# Nanobody design against an Actinomycetes helix-turn-helix protein

Target, a helix-turn-helix protein from Actinomycetes (possibly one domain of it): MSLVDSIKAAQLPPPAVRRRIRTDARVSLADLAAELQVSPVTVHRWERGIVAPRRERAIAYRDLLEALRDAAA

Starting nanobody, numbered sequentially along the chain: QVQLVESGGGLVQAGGSLRLSCAASGRTSDIYMVAWFRRAPGKEREFVAAILTRAGNTYYTDSVKGRFTISRDHAKNTVSLQMNSLRPEDTAVYYCAARIFDYSRGRSYDSWGQGTRVTVSA

The two are predicted to dock like this:
Amino acid sequence: MSLVDSIKAAQLPPPAVRRRIRTDARVSLADLAAELQVSPVTVHRWERGIVAPRRERAIAYRDLLEALRDAAA
Amino acid sequence: QVQLVESGGGLVQAGGSLRLSCAASGRTSDIYMVAWFRRAPGKEREFVAAILTRAGNTYYTDSVKGRFTISRDHAKNTVSLQMNSLRPEDTAVYYCAARIFDYSRGRSYDSWGQGTRVTVSA
Repeated sequence: MSLVDSIKAAQLPPPAVRRRIRTDARVSLADLAAELQVSPVTVHRWERGIVAPRRERAIAYRDLLEALRDAAA
Repeated sequence: QVQLVESGGGLVQAGGSLRLSCAASGRTSDIYMVAWFRRAPGKEREFVAAILTRAGNTYYTDSVKGRFTISRDHAKNTVSLQMNSLRPEDTAVYYCAARIFDYSRGRSYDSWGQGTRVTVSA
């Protein structure tokens, strides 16, 4: 798998959908931030579309959101 | 790399209890979720329960809610599944799985244990 495939972070769901996945899984901003080892403000900004996640963090964020959606379904 | 070893399976009568354990070793700091899955004879593997490694939030499939409890012992890098009020339909091979960030590859991967058999007799 190439680095280009890793940057498919652009396949993150839209910001509002990110928030919905988190809230449906009953995860606070602080909890999600702790899991990704970022600040809660960073997650807030990602969910509002103010800032795009960086390459590595976008992948972790996408993967965590997917795992939460699957686990909470 | 991360290695997972399950234990605690066995034979139990309906209504009984078992506690499964999943011990993780290796580069365990990058694990972000641990889950239990099960595979009954002739069926696909299905999700049972999950726990977020740092945040501690837990999730359960509907058929086990109120009967099974997933928990983590941070000191031992061990995740447990307490299974109470067991039913014959809980009979399966139970697998522990960990989801791990792989910063060198820029993607997550799963590590799976070998499975532990749980048989619930009527």

All structures and binding effects described here are predicted by computation, and none has been measured in a laboratory.

## Aromatic side chains in CDR3 and CDR1

Q: In trial 1, what happens when the binder's CDR3 is mutated from Phe101 to Leu?

A: Predicted affinity falls sharply, and the starting design remains the incumbent, the best design so far. Phe101 rests against target Leu36 and Ala60, whereas the leucine variant cannot be placed reliably on the target. Leucine is also hydrophobic, so the ring's size or flat shape probably matters.

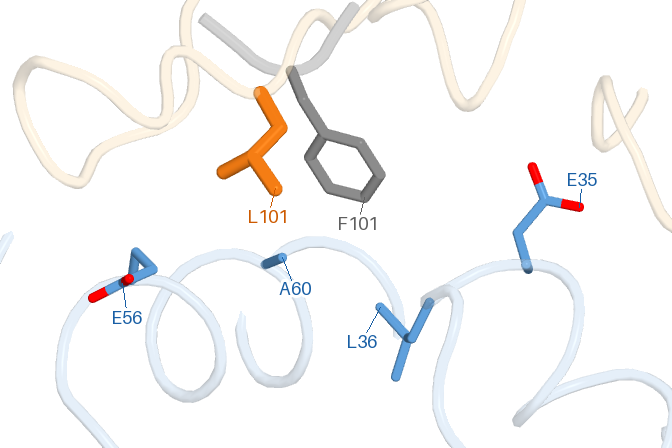
Phe101 to Leu, with the old side chain in gray, the new one in orange, and target Glu35, Leu36, Glu56 and Ala60 in blue. Only one of the repeated predictions is pictured each time, with dashes for its possible hydrogen bonds; the text goes by what most predictions agree on, which may be fewer bonds.

Q: Trial 2 mutates Tyr32 to Phe in CDR1. What does removing the hydroxyl do?

A: The modelled interface improves, and this variant becomes the incumbent. Either ring lies against target Glu35, Asp63 and Leu64. Elsewhere, binder Phe101 gains contact with target Glu56 and Ile59, while binder Arg99 leaves target Ala67. The benefit may come from a small shift in how the loops sit, since position 32 keeps the same partners.

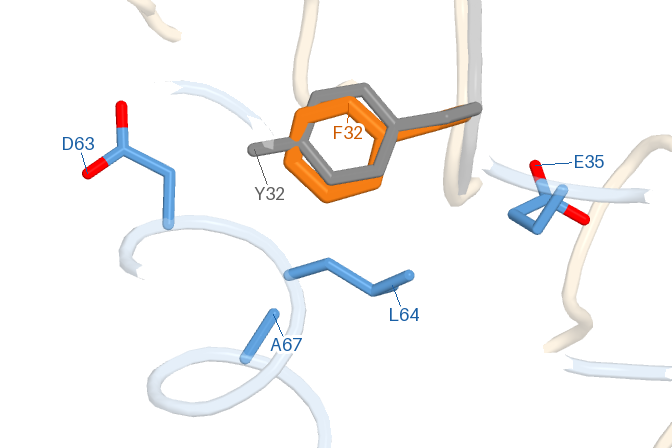
Tyr32 to Phe beside target Glu35, Asp63, Leu64 and Ala67.

## Along CDR2 and CDR3

Q: How does Arg54 to Thr, in CDR2, fare in trial 3?

A: It is predicted to be very damaging and is dropped. Arg54 lies along target Ala34, Glu35 and Gln37, and its backbone hydrogen-bonds to Glu35. The threonine variant has no dependable bound structure. A short, branched side chain probably cannot cover the same surface, and it removes a positive charge near the glutamate.

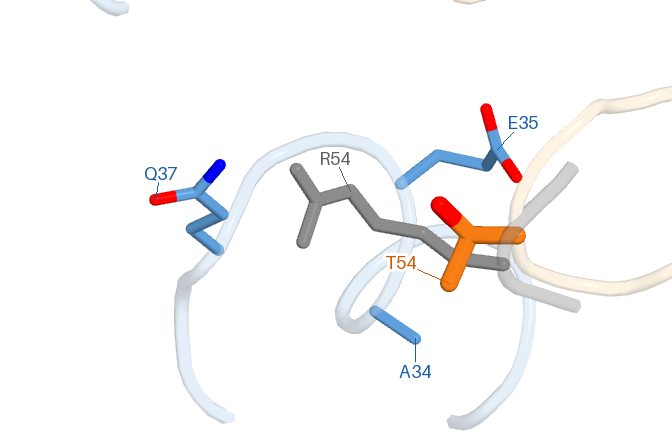
Arg54 to Thr beside target Ala34, Glu35 and Gln37.

Q: Trial 4 shortens a CDR3 side chain, Ile100 to Val. What follows?

A: Predicted affinity rises, and Val100 joins Phe32 in the incumbent. Neither isoleucine nor valine touches the target consistently, but the backbone of binder Ser108 gains a hydrogen bond to target Asp63. This suggests an indirect effect through the shape of CDR3.

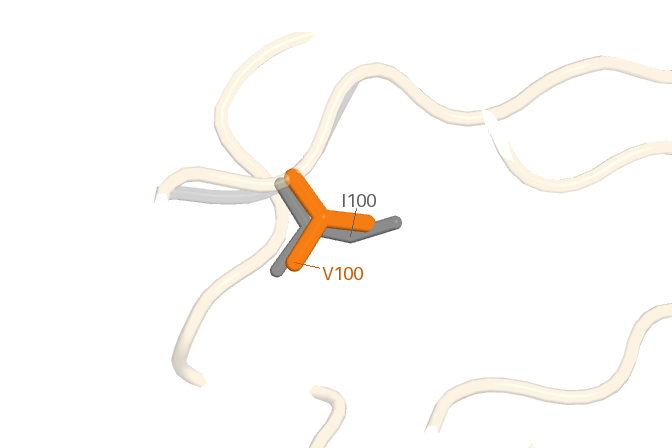
Ile100 to Val, with no target residue close enough to draw.

Q: What comes of Ala55 to Thr, in CDR2, in trial 5?

A: The modelled interaction gets much weaker, so alanine stays. Ala55 sits against target Asp31 and hydrogen-bonds through its backbone to target Glu35. With threonine, no convincing complex emerges, perhaps because a branched side chain crowds this close approach.

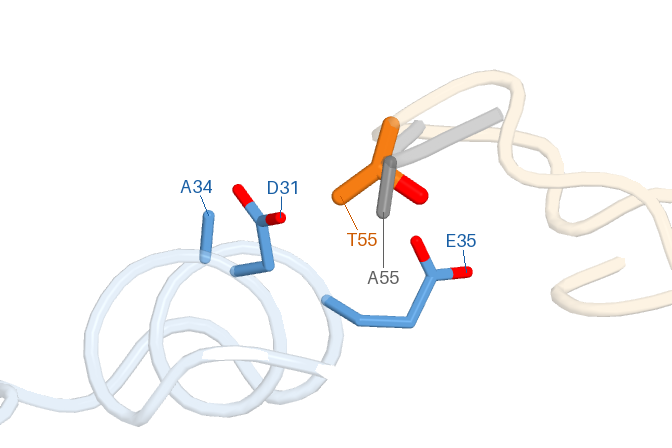
Ala55 to Thr beside target Asp31, Ala34 and Glu35.

Q: Trial 6 combines Thr53 to Arg in CDR2 with Ser108 to Lys in CDR3. What is the result?

A: The pair is expected to hurt badly and is discarded. In the incumbent, Thr53 hydrogen-bonds to target Glu35, while Ser108 touches target Asp63 and bonds to it through both backbone and side chain. Positive charges might seem suited to these acidic partners, yet the variant finds no reliable position. This trial alone cannot separate the two mutations.

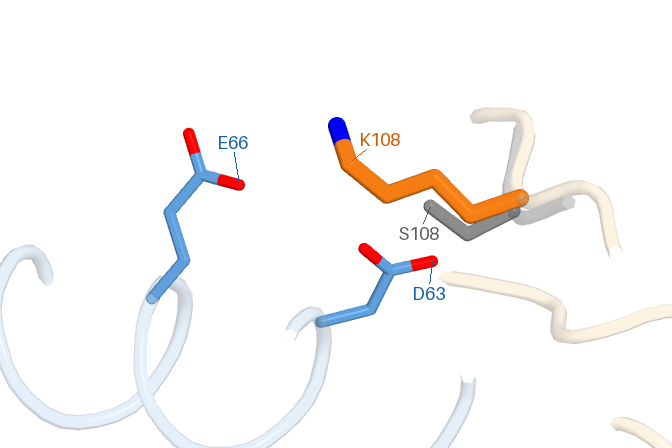
Ser108 to Lys near target Asp63 and Glu66, with the variant laid onto the earlier design's pose.

Q: Trial 7 combines Thr53 to Arg with Ser108 to Asp. How does this binder compare?

A: The modelled interaction gets stronger, and both mutations enter the incumbent. Arg53 only grazes target Glu35 and Asp108 has no lasting target contact, so the old hydrogen bonds disappear. Binder Arg99 regains target Ala67, binder Phe101 trades target Ile59 for Leu36, and binder Arg107 comes near the similarly charged target Arg69.

Trials 6 and 7 differ only at position 108, so the predictions prefer aspartate to lysine there when Arg53 is present. The contacts do not explain that preference, and neither mutation can be credited alone for the gain.

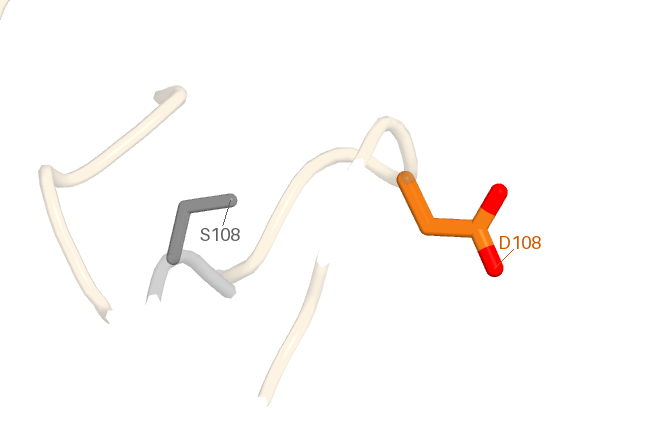
Ser108 to Asp, with the old binder laid onto the new pose and no target residue close enough to draw.

## The CDR3 loop and position 32 of CDR1

Q: In trial 8, what is the effect of Tyr103 to Trp in CDR3?

A: The modelled interface deteriorates severely, and tyrosine is retained. Tyr103 leans on target Ile59, while the tryptophan variant yields no trustworthy arrangement. Being aromatic is apparently not enough, and the site may need tyrosine's particular shape or its hydroxyl.

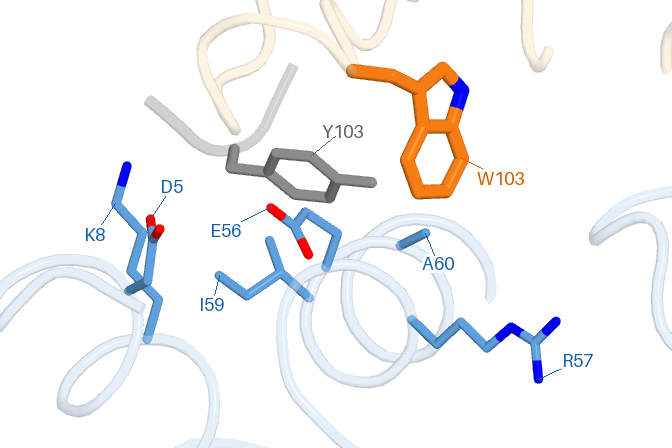
Tyr103 to Trp laid onto the earlier design's pose, near target residues including Lys8, Glu56 and Ile59.

Q: Trial 9 mutates Phe32 to Lys in CDR1. How does the design respond?

A: Predicted affinity falls steeply, leaving the incumbent in place. Phe32 now contacts target Glu35, Asp63, Leu64 and Ala67, and with lysine the binder's placement becomes uncertain. Despite its acidic residues, this patch seems to need a broad ring over the leucine and alanine more than a flexible positive charge.

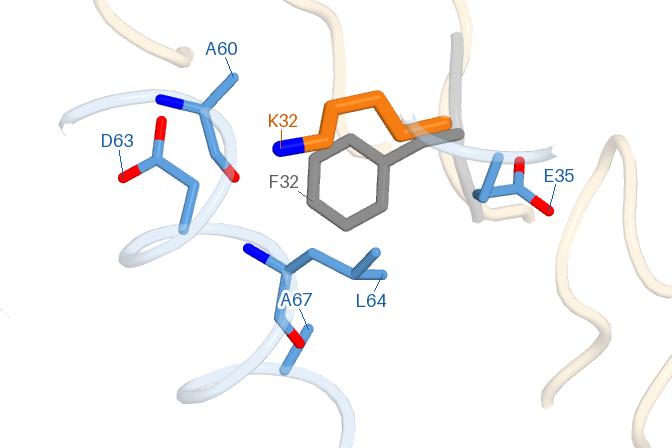
Phe32 to Lys laid onto the earlier design's pose, among target Glu35, Ala60, Asp63, Leu64 and Ala67.

Q: What does Gly106 to Ser, in CDR3, do in trial 10?

A: It is predicted to be tolerated, with no clear gain, so glycine stays. Gly106 just brushes target Asp63, and serine finds no steady partner. Binder Arg107 is no longer close to target Arg69, but separating these like charges brings no evident benefit.

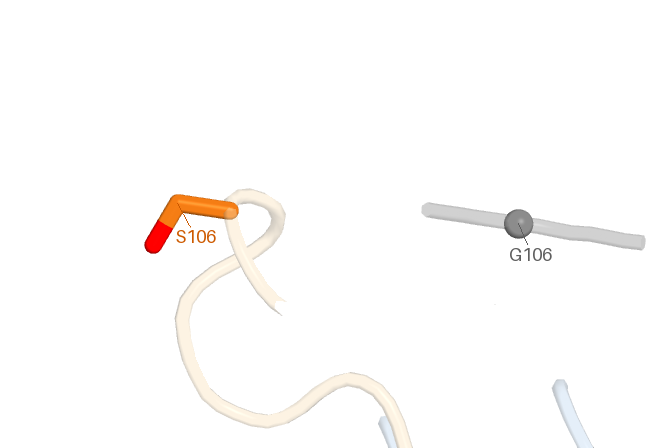
Gly106 to Ser, with the old binder laid onto the new pose and no target residue near enough to show.

Q: Trial 11 makes two CDR3 mutations, Tyr103 to Pro and Arg107 to Glu. What happens?

A: Together they are predicted to be highly damaging, and neither is kept. In the incumbent, Tyr103 meets target Ile59, and Arg107 lies against target Glu66 near Arg69. The variant has no credible bound position. Glutamate could attract Arg69 but repel Glu66, while proline removes a ring and restricts the backbone, so either mutation could contribute.

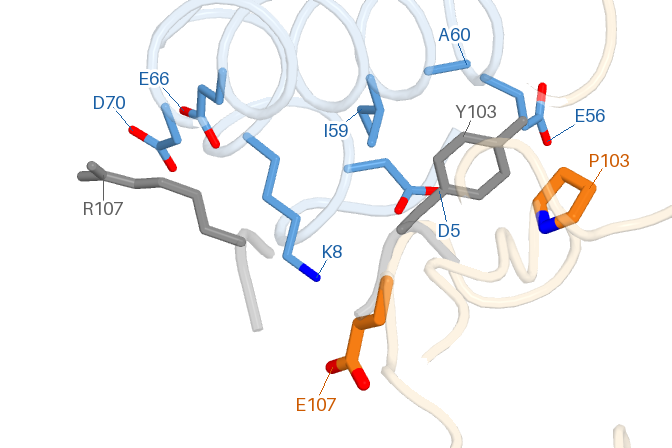
Tyr103 to Pro and Arg107 to Glu laid onto the earlier design's pose, near target residues including Lys8, Ile59, Glu66 and Asp70.

Q: Trial 12 restores two of the binder's starting residues, Phe32 to Tyr and Val100 to Ile. What is the outcome?

A: Predicted affinity is about unchanged, and the incumbent stands. Tyr32 keeps phenylalanine's contacts with target Glu35, Asp63, Leu64 and Ala67, and position 100 still has no steady partner. Binder Arg107 again parts from target Arg69. Since this reversal costs little or nothing, the gains of trials 2 and 4 may depend on the surrounding sequence.

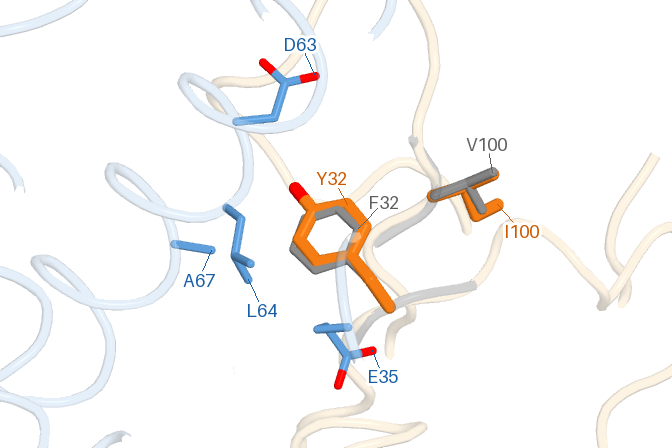
Phe32 to Tyr and Val100 to Ile, shown with target Glu35, Asp63, Leu64 and Ala67.

Q: In trial 13, how does the binder fare with Tyr103 to Pro alone?

A: The mutation is expected to hurt greatly and is set aside. The ring that met target Ile59 is gone, and the complex cannot be modelled with confidence. Lost packing or a distorted loop may be responsible. Proline is thus enough for a loss like that in trial 11, and the separate effect of binder Glu107 remains unknown.

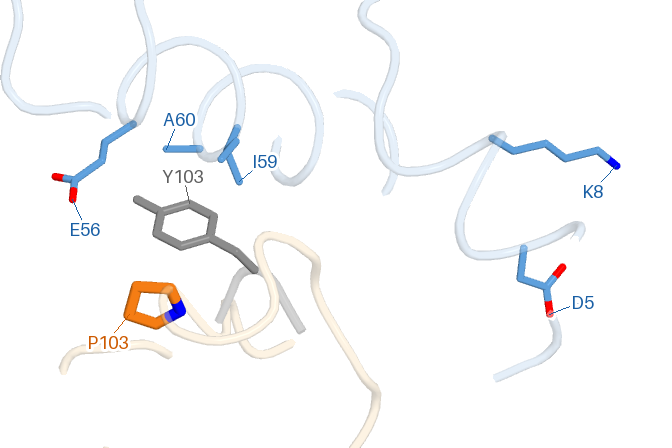
Tyr103 to Pro with target Asp5, Lys8, Glu56, Ile59 and Ala60.

## CDR1 and CDR2 around target Glu35 and Leu68

Q: Trial 14 pairs Met33 to Arg in CDR1 with Leu52 to Lys in CDR2. What do they do?

A: The modelled interaction gets far weaker, and both are discarded. Met33 touches target Ala67, and Leu52 contacts target Glu35 and Leu68. The variant settles into no clear binding position. Burying charges against alanine and leucine is probably costly, although neither mutation is isolated here.

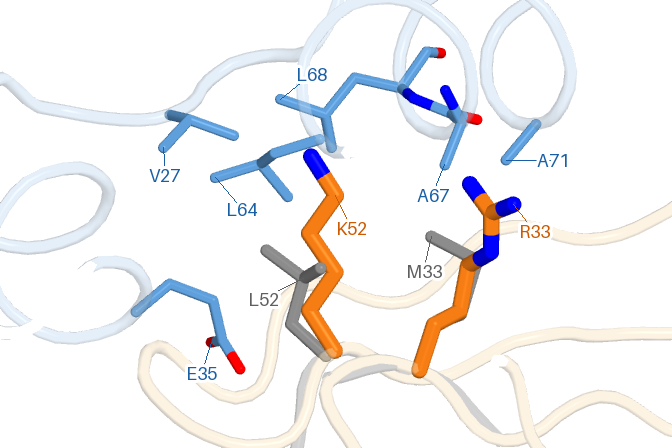
Met33 to Arg and Leu52 to Lys laid onto the earlier design's pose, near target residues including Glu35, Ala67 and Leu68.

Q: What about Leu52 to Asp, in CDR2, in trial 15?

A: Predicted affinity falls heavily, so leucine stays. Its packing against target Glu35 and Leu68 gives way to a complex too uncertain to interpret. Aspartate may repel Glu35, but loss of hydrophobic surface is an explanation that would also fit the lysine-containing variant.

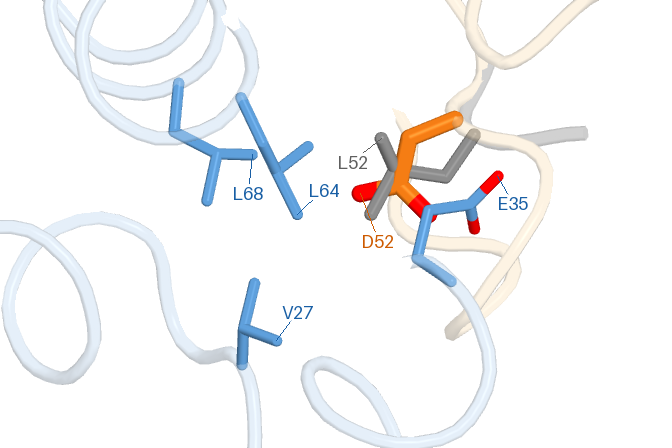
Leu52 to Asp laid onto the earlier design's pose, beside target Val27, Glu35, Leu64 and Leu68.

Q: Trial 16 combines Phe32 to Tyr in CDR1 with Arg53 to Thr in CDR2. How does it turn out?

A: The modelled interface deteriorates markedly, and the incumbent is kept. Tyr32 retains the ring's contacts and adds a hydrogen bond to the backbone of target Asp63. Thr53 bonds to target Glu35 through backbone and side chain, where arginine hardly touched it, and binder Arg107 moves away from target Arg69.

These changes look favorable and do not explain the loss. Tyr32 is tolerated in trial 12, which casts suspicion on Thr53, but the two variants also differ at position 100.

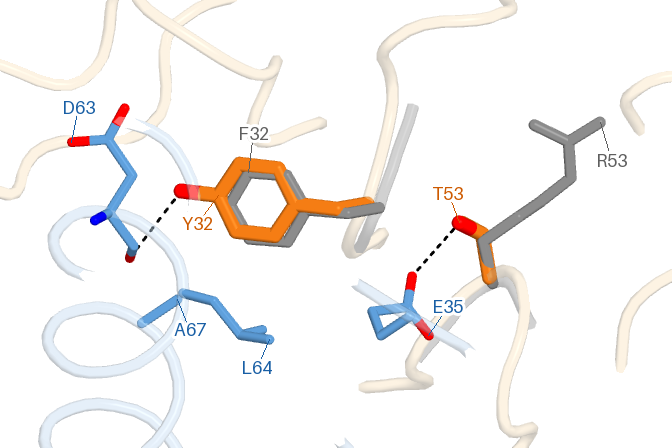
Phe32 to Tyr and Arg53 to Thr, shown with target Glu35, Asp63, Leu64 and Ala67.

## The whole interface

The best design overall comes from trial 7 and carries Tyr32 to Phe, Thr53 to Arg, Ile100 to Val and Ser108 to Asp. Its modelled interaction is much stronger than the starting design's, although confidence in the predicted interface is only moderate.

Final nanobody: QVQLVESGGGLVQAGGSLRLSCAASGRTSDIFMVAWFRRAPGKEREFVAAILRRAGNTYYTDSVKGRFTISRDHAKNTVSLQMNSLRPEDTAVYYCAARVFDYSRGRDYDSWGQGTRVTVSA

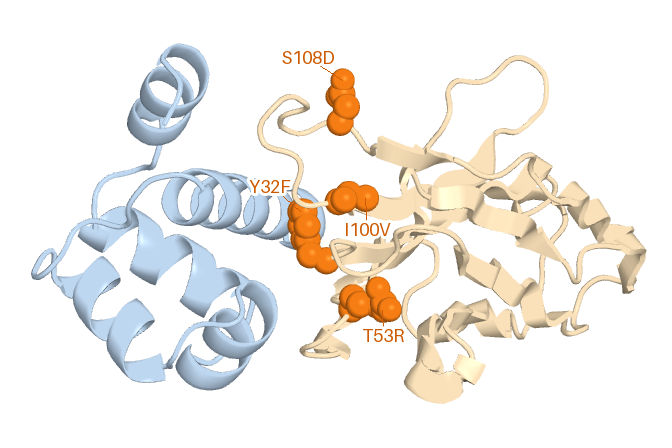
The final complex, with the target in pale blue, the binder in pale orange and the side chains that differ from the start as orange spheres.

## What this target wants from a binder

The predictions favor well-fitted rings and hydrophobic side chains. Binder position 32 needs a ring over target Leu64 and Ala67, with tyrosine able to replace phenylalanine in some sequences. Binder Phe101 suits target Leu36 and Ala60, Tyr103 suits target Ile59, and Leu52 suits target Leu68. Beside target Glu35, the preference is for a long Arg54 and a small Ala55, both hydrogen-bonding through their backbones.

Binder Asn57 and Tyr59 bond to the target backbone at Arg26 and Ala25 respectively, and Tyr59 also covers target Leu68, Ala71 and Ala72, but neither position is varied. Binder Arg53 and Asp108 are favored as a pair despite little direct contact.

The predictions argue against lysine at binder positions 32 and 108, charge at 52, threonine at 54 or 55, leucine at 101, and tryptophan or proline at 103. On this acidic surface, they favor preserving close packing over simply adding positive charges or hydrogen bonds.